# Supplementary Note: Mutations in a Nanobody Against an *Enterococcus asini* RelE/StbE Family Toxin

A tyrosine near the start of the target chain sits in a loop that the binder grips from two sides, with its first and third complementarity-determining regions (CDR1 and CDR3). The target is the RelE/StbE family addiction module toxin from *Enterococcus asini*, possibly one domain of it. Toxins of the RelE family typically act by cutting messenger RNA.

Target sequence: MATIATSYTPFIATFFTKPTEETKLLDFIQTKLPIYVAQRSPKIKPVAGSQHLYELKVHIGADFYRLAYRYESNQIQALYLTKTLRKVHFDREVLRFLRSSS

The binder was a nanobody, a single-domain antibody of 124 residues.

Starting binder sequence: QVQLVESGGGLVQAGGSLKVSCAASGRTFRHLTLAWFRQAPGKEREFVSGINSNGNTYYADSVKGRFTISRDNTKNTVSLQMDSLKPEDTAVYYCAASFIFNVISVSESDYDYWGQGTQVTVSS

Modelled complex:
Amino acid sequence: MATIATSYTPFIATFFTKPTEETKLLDFIQTKLPIYVAQRSPKIKPVAGSQHLYELKVHIGADFYRLAYRYESNQIQALYLTKTLRKVHFDREVLRFLRSSS
Amino acid sequence: QVQLVESGGGLVQAGGSLKVSCAASGRTFRHLTLAWFRQAPGKEREFVSGINSNGNTYYADSVKGRFTISRDNTKNTVSLQMDSLKPEDTAVYYCAASFIFNVISVSESDYDYWGQGTQVTVSS
């Protein structure tokens, strides 16, 4: 009965300027995301070009976003969020973001 | 960014009590795991106690039953109440914060923000 360690990053923490949206995002990552991962939800898709990166669409406020996270060694780390919803564009965007952050 | 500032350190006789506190800046405090580490002279920094974003706590064996960690999400503070103090508790106490919601790590490398520390000295 191993707990899935779940974390986020400074980018995720500062993505929204409004406290309400920030709280909804962090609460989703804290409480919902591990459940979706544990249940192998069909809403989750791999990020093309990576073995440990995954994504899903999330609804926050009036808008939809794609959330990218790393899942490896029974750990989740939320890494990136964007309004870019077209999958091919999103996947390239995530990889570019992580490369520029290294 | 999260900035952490410890306070409340000082000199206390063995058997006494002391409370150290850490004030945090930033809006994400309640989504952080908070911990206290300490470093005695000539020793490596070691985990003392932690409290995650859900309020669960964990204690090193050497302080279990004597120390109590708590957090106040309205004041953005984490505190360590230290009772039955021993000379062996003498150290610089550091506050640390992690982006891990739900697991209290004993490893320094899992903590993203650190305070500058407060000295606690327990005399015989």
């Amino acid at each position: 009965m191993a707990t899935i360690a779940t974390s986020y990053t400074p980018f995720i923490a500062t993505f929204f300027t409004k406290p309400t949206e920030e709280t909804k995002l962090l609460d989703f990552i804290q409480t919902k995301l591990p459940i979706y991962v544990a249940q192998r939800s069909p809403k989750i898709k791999p990020v093309a070009g990576s073995q440990h990166l995954y994504e899903l669409k999330v609804h926050i406020g009036a808008d939809f976003y794609r959330l990218a996270y790393r899942y490896e060694s029974n750990q989740i780390q939320a890494l990136y969020l964007t309004k870019t919803l077209r999958k091919v564009h999103f996947d390239r965007e995530v990889l570019r973001f992580l490369r520029s952050s290294s | 960014q999260v900035q952490l500032v410890e306070s409340g350190g000082g000199l206390v006789q063995a058997g006494g009590s002391l409370k150290v506190s850490c004030a945090a800046s930033g809006r994400t405090f309640r989504h952080l795991t908070l911990a206290w580490f300490r470093q005695a002279p000539g020793k490596e920094r070691e985990f003392v106690s932690g409290i995650n974003s859900n309020g669960n706590t964990y204690y090193a064996d050497s302080v279990k039953g004597r120390f109590t960690i708590s957090r106040d999400n309205t004041k953005n503070t984490v505190s360590l109440q230290m009772d039955s103090l021993k000379p062996e508790d003498t150290a610089v106490y550091y506050c640390a914060a992690s982006f891990i919601f739900n697991v209290i790590s004993v490893s320094e490398s899992d903590y993203d923000y650190w305070g500058q520390g407060t000295q606690v000295t327990v005399s015989s």

Both chains are numbered sequentially from their first residue, not by an antibody scheme. Every structure and every outcome below was computed by a prediction model; nothing was measured, and whether any design really binds is unknown.

The tyrosine is target Y8. In the starting model, binder H31 (CDR1) and F99 (CDR3) both lay against it, and both made hydrogen bonds with it through their backbones. Binder F101 paired with the backbone of target T6, while N102 used its side chain to reach the backbone of target I4 and T6. Binder R27 formed a salt bridge with target E22, and S53 and N54 (CDR2) hydrogen-bonded to target Q30. Each design below was compared with the incumbent, the best design up to that point.

## 1. H31R

Honestly, the H31R mutant looked like a large step backward in the prediction, and the starting design remained the incumbent. H31 had rested on target Y8 and L26 and hydrogen-bonded to D27. With arginine, the model no longer placed the binder with confidence. An acidic neighbor such as D27 might have been expected to welcome a positive charge, so the likelier problem was the loss of a flat aromatic ring beside Y8 and L26.

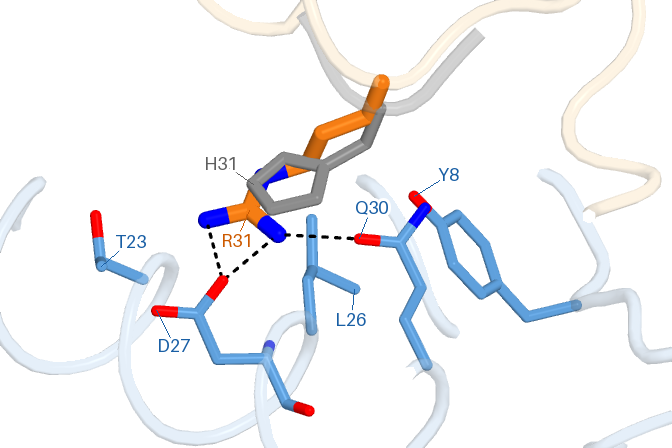
Binder H31R in close-up, old side chain gray and new one orange, with target Y8, T23, L26, D27 and Q30 in blue. The close-ups each come from a single predicted structure, whose polar contacts are dashed; a bond that most other predictions lack is treated as absent in the text.

## 2. R27I, R30K, F101Y and N102D

Per the model, R27I, R30K, F101Y and N102D together appeared to compromise binding severely, and the incumbent was kept. R27 had bridged to target E22 and bonded to the backbone of F16 and T17; R30 had only grazed T23. F101 had covered a patch from T6 to Y8 plus I29 and Q30, and N102 had held the backbone of I4 and T6. None of these contacts could be confidently placed afterward. Isoleucine cannot form a salt bridge with E22, which probably contributed, but the four effects cannot be separated.

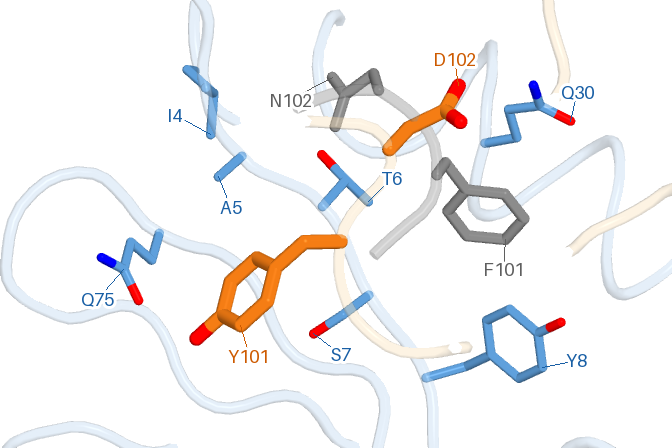
Binder F101Y and N102D laid onto the earlier design's pose, near target I4, A5, T6, S7, Y8, Q30 and Q75.

## 3. H31T and F101N

As a result of H31T and F101N, predicted affinity decreased by a large margin, and the incumbent stayed. Both positions had presented aromatic rings to the target: H31 to Y8 and L26, F101 to T6, S7, Y8, I29 and Q30. The replacements were smaller and polar, and no reliable placement was recovered. Losing two aromatic surfaces at once probably weakened the modelled interface, though the pair does not show which loss mattered more.

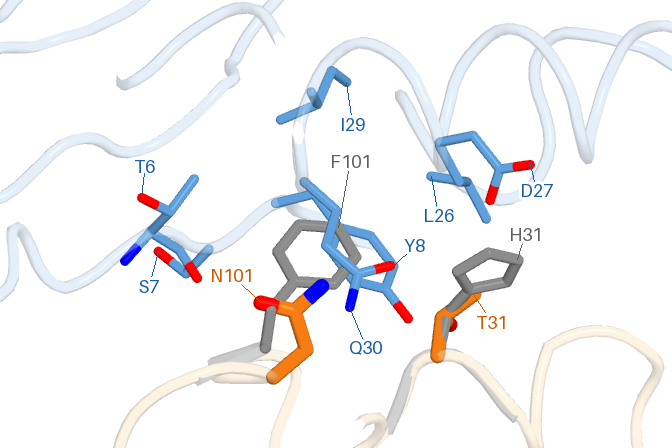
Binder H31T and F101N laid onto the earlier design's pose, near target T6, S7, Y8, L26, D27, I29 and Q30.

## 4. R27K

For the binder carrying R27K, the predicted association with the target was strongly disfavored relative to the incumbent, which therefore stood. R27 had combined a salt bridge to target E22 with side-chain hydrogen bonds to the backbone of F16 and T17. Lysine keeps the positive charge, yet the model lost its confident placement. Charge alone was apparently not enough; arginine's larger head group, with more hydrogen-bonding capacity, may have been what this site used.

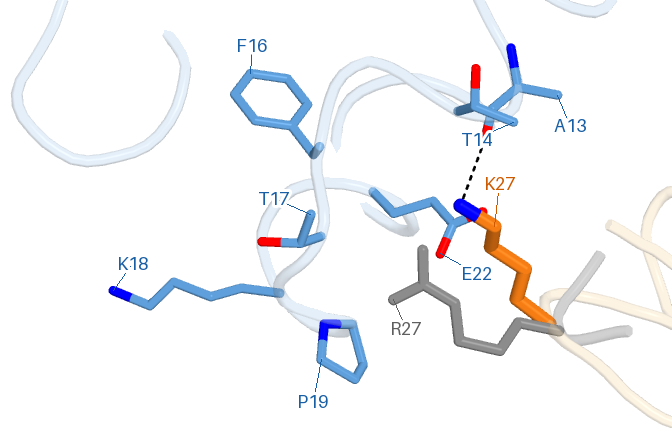
Binder R27K in close-up, with target A13, T14, F16, T17, K18, P19 and E22.

## 5. D112N

Honestly, the D112N mutant looked like an improvement in the prediction, and it became the incumbent. D112 lies late in CDR3 and had no lasting contact with the target; neither did N112. The mutation removed a negative charge while nearly preserving side-chain size. The contacts do not explain the gain.

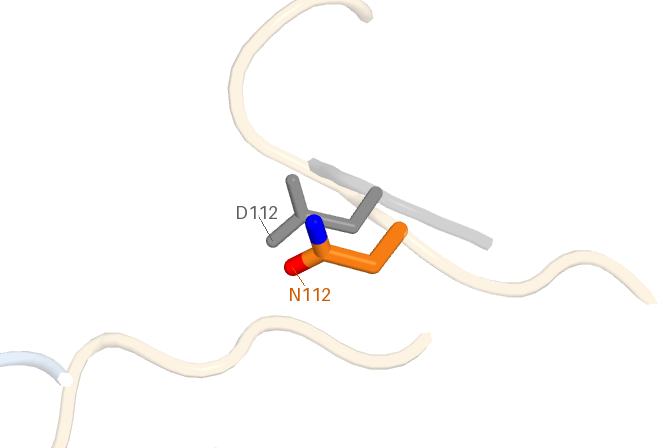
Binder D112N in close-up, with no target residue close enough to be drawn.

## 6. I100S

Per the model, I100S appeared to boost binding, and it was carried forward alongside D112N. I100, in CDR3, had rested its greasy side chain on target S7. S100 made only marginal contact with T6 and S7, so the predicted gain came with less contact, not more. One plausible reading is that a small polar residue suits the surroundings of a serine better than an exposed hydrophobic one.

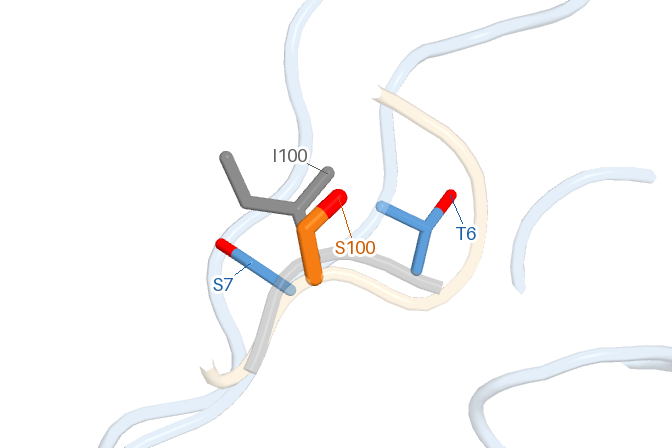
Binder I100S in close-up, with target T6 and S7.

## 7. L32Q and N102M

As a result of L32Q and N102M, predicted affinity decreased by a large margin, and the incumbent was unchanged. L32 had touched target Y8 only lightly, whereas N102 had hydrogen-bonded through its side chain to the backbone of I4 and T6. Methionine cannot replace those bonds, which may account for part of the loss. Since L32Q came with it, the blame cannot be assigned, and the new pose was not reliable enough to settle it.

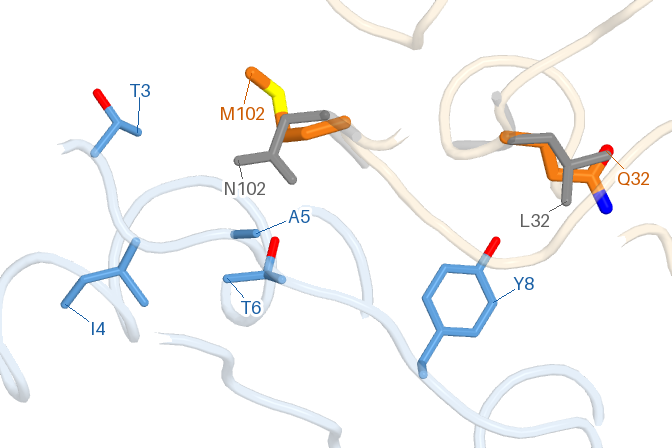
Binder L32Q and N102M in close-up, with target T3, I4, A5, T6 and Y8.

## 8. H31Q

For the binder carrying H31Q, the predicted association was strongly disfavored relative to the incumbent, which was retained. This time the pose could be read. Q31 kept the backbone hydrogen bond to target Y8 and the bond to D27, and added one to Q30. It lost the side-chain contact with Y8 and T23, keeping only L26. Elsewhere, binder T28 gained contact with E22 and N54 lost its bond to Q30. Extra polar bonding evidently did not compensate in the model, perhaps because glutamine has no aromatic ring.

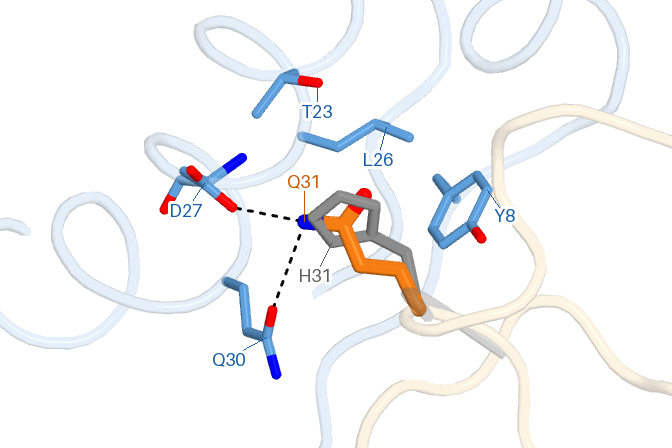
Binder H31Q in close-up, with target Y8, T23, L26, D27 and Q30.

## 9. S53Q

Honestly, the S53Q mutant looked like a large step backward in the prediction, and the incumbent held. S53, in CDR2, had made a hydrogen bond to target Q30. Q53 kept that bond and also lay against the same residue. The listed contacts therefore do not explain the loss; the longer side chain may simply have fitted less well there.

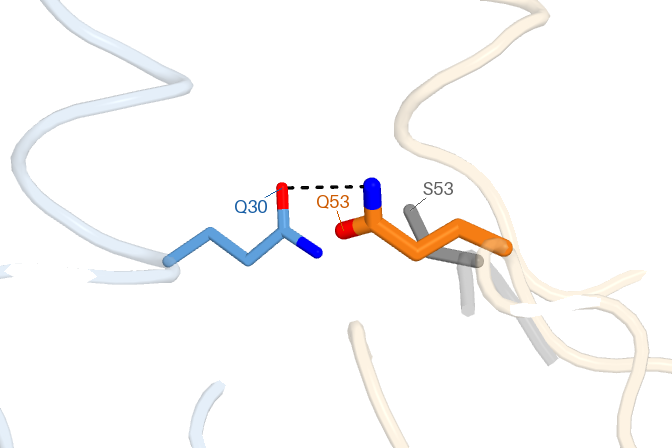
Binder S53Q in close-up, with target Q30.

## 10. H31F, S53T, F99H and S109E

Per the model, H31F, S53T, F99H and S109E together appeared to boost binding, and all four entered the incumbent. F31 kept the backbone bond to target Y8 and its contact with T23 and L26, exchanging the hydrogen bond to D27 for simple contact. T53 preserved the bond to Q30. H99 kept its backbone pairing with Y8 and its contact with Y8, P10 and A13, but left T9. E109, like S109, had no lasting target contact. T28 gained E22, while N54 lost Q30, N102 lost I4 and V103 lost A5. The tally of contacts does not explain the gain, and no single mutation can be credited.

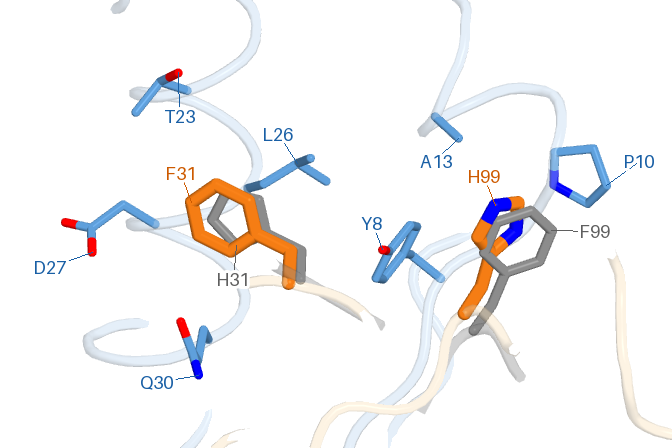
Binder H31F and F99H in close-up, with target Y8, P10, A13, T23, L26, D27 and Q30.

## 11. F31S

As a result of F31S, predicted affinity decreased by a large margin, and F31 stayed in the incumbent. S31 retained the backbone hydrogen bond to target Y8 but lost all contact with T23, L26 and D27. The backbone bond was evidently not sufficient in the model; the small serine probably left the surface around L26 uncovered.

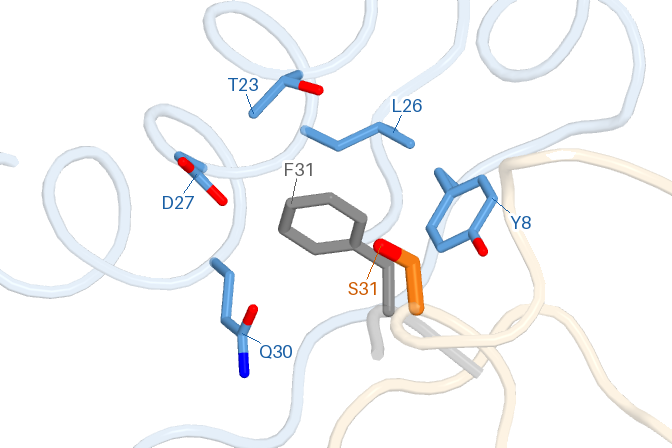
Binder F31S in close-up, with target Y8, T23, L26, D27 and Q30.

## 12. R27V, T28R, F31W and F101Q

For the binder carrying R27V, T28R, F31W and F101Q, the predicted association was strongly disfavored relative to the incumbent, which remained in place. In that incumbent, R27 lay on target P19, T28 on E22 and L26, F31 on T23, L26 and D27, and F101 on T6, Y8, I29 and Q30. No trustworthy arrangement replaced these contacts. Glutamine gives up the aromatic surface at 101, a plausible contributor, but the combination does not isolate it or test tryptophan at 31 fairly.

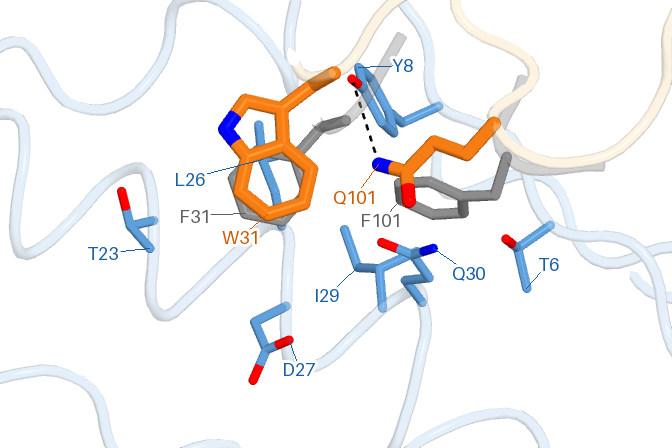
Binder F31W and F101Q in close-up, with target T6, Y8, T23, L26, D27, I29 and Q30.

## 13. F101W

Honestly, the F101W mutant looked like a large step backward in the prediction, and the incumbent kept F101. That phenylalanine paired with the backbone of target T6 and covered T6, Y8, I29 and Q30. Tryptophan is also aromatic, yet the model lost confidence in the placement. Its greater bulk may not have fitted the space that phenylalanine filled.

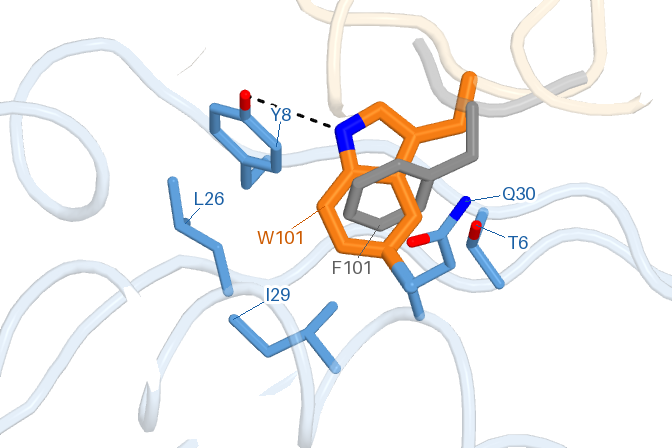
Binder F101W in close-up, with target T6, Y8, L26, I29 and Q30.

## 14. D110E

Per the model, D110E appeared to be roughly neutral for binding, and the incumbent kept D110. Neither side chain had a lasting contact with the target. The mutation preserved the negative charge and added only a little length, consistent with the small effect.

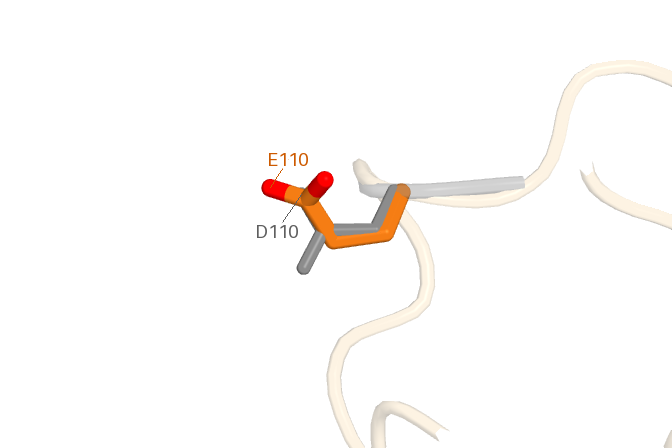
Binder D110E in close-up, with no target residue close enough to be drawn.

## 15. S100R

As a result of S100R, predicted affinity roughly held, and the incumbent kept S100. The serine had only brushed target T6 and S7, whereas R100 lay more firmly on S7. That added contact brought no clear predicted benefit, and the contacts do not say why.

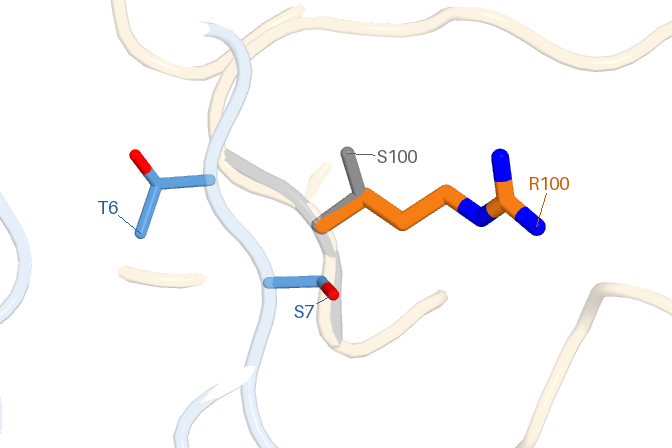
Binder S100R in close-up, with target T6 and S7.

## 16. H99L and S100N

For the binder carrying H99L and S100N, the predicted association was favored over the incumbent, and both mutations were adopted. L99 kept the backbone pairing with target Y8 and its contact with Y8 and P10, gaining T9 and losing A13. N100 settled on S7. Leucine's hydrophobic side chain may suit P10 better than histidine's, but the two mutations were not tested apart.

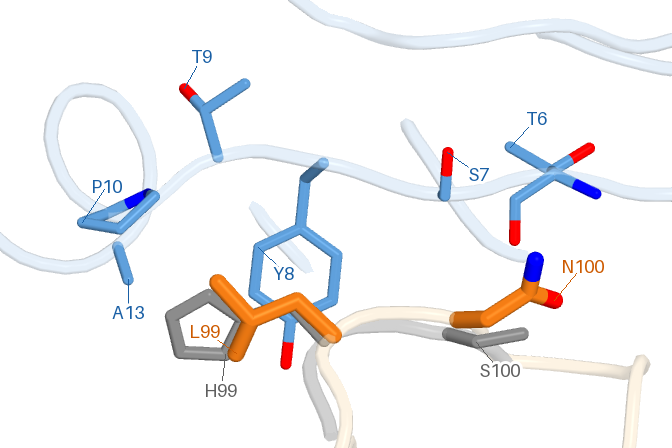
Binder H99L and S100N in close-up, with target T6, S7, Y8, T9, P10 and A13.

## The best design

The last design was the best overall, predicted to be far better than the start. It carried H31F, S53T, F99L, I100N, S109E and D112N relative to the starting sequence, and its modelled interface was confident.

Final binder sequence: QVQLVESGGGLVQAGGSLKVSCAASGRTFRFLTLAWFRQAPGKEREFVSGINTNGNTYYADSVKGRFTISRDNTKNTVSLQMDSLKPEDTAVYYCAASLNFNVISVSEEDYNYWGQGTQVTVSS

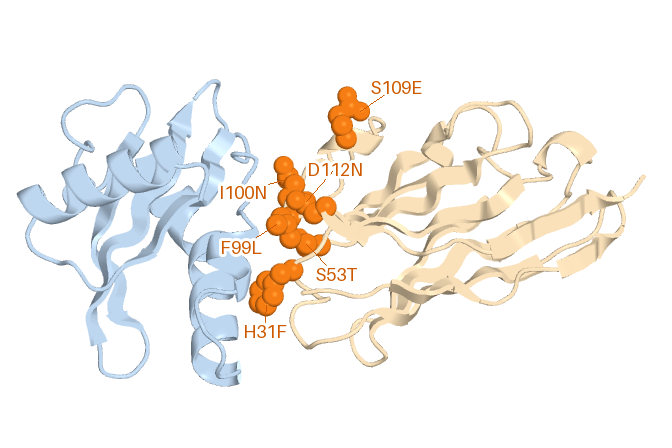
The whole final complex, target pale blue and binder pale orange, with side chains that differ from the start as orange spheres.

## What this target wants from a binder

The predictions favored an aromatic residue at binder position 31, set against target T23, L26 and D27. Histidine served early and phenylalanine later, while arginine, glutamine and serine each fared far worse alone. Tryptophan was tried only in a group, so its own effect is unknown.

At position 101, phenylalanine was the safest choice, covering target T6, Y8, I29 and Q30. Tryptophan failed alone in the model; tyrosine, asparagine and glutamine failed only in combinations. Position 27 favored arginine, which in the final model reached target E22, P19 and the backbone of T17. Even lysine was predicted to be far worse, so a positive charge should not be assumed sufficient.

Asparagine at 102 held the backbone of target T6, and both designs that replaced it did badly, though never in isolation. Position 53 favored a short hydroxyl side chain facing Q30, and glutamine there is best avoided. Position 99 accepted phenylalanine, histidine and leucine, all pairing with Y8 through the backbone; leucine was in the best design. At position 100, beside S7, serine improved on isoleucine, arginine matched serine, and asparagine came with the last gain.

Away from the contacts, D112N was predicted to help for reasons the model does not show. The broader lesson is that counting contacts was a poor guide: the predictions favored keeping a few well-matched side chains over adding new bonds.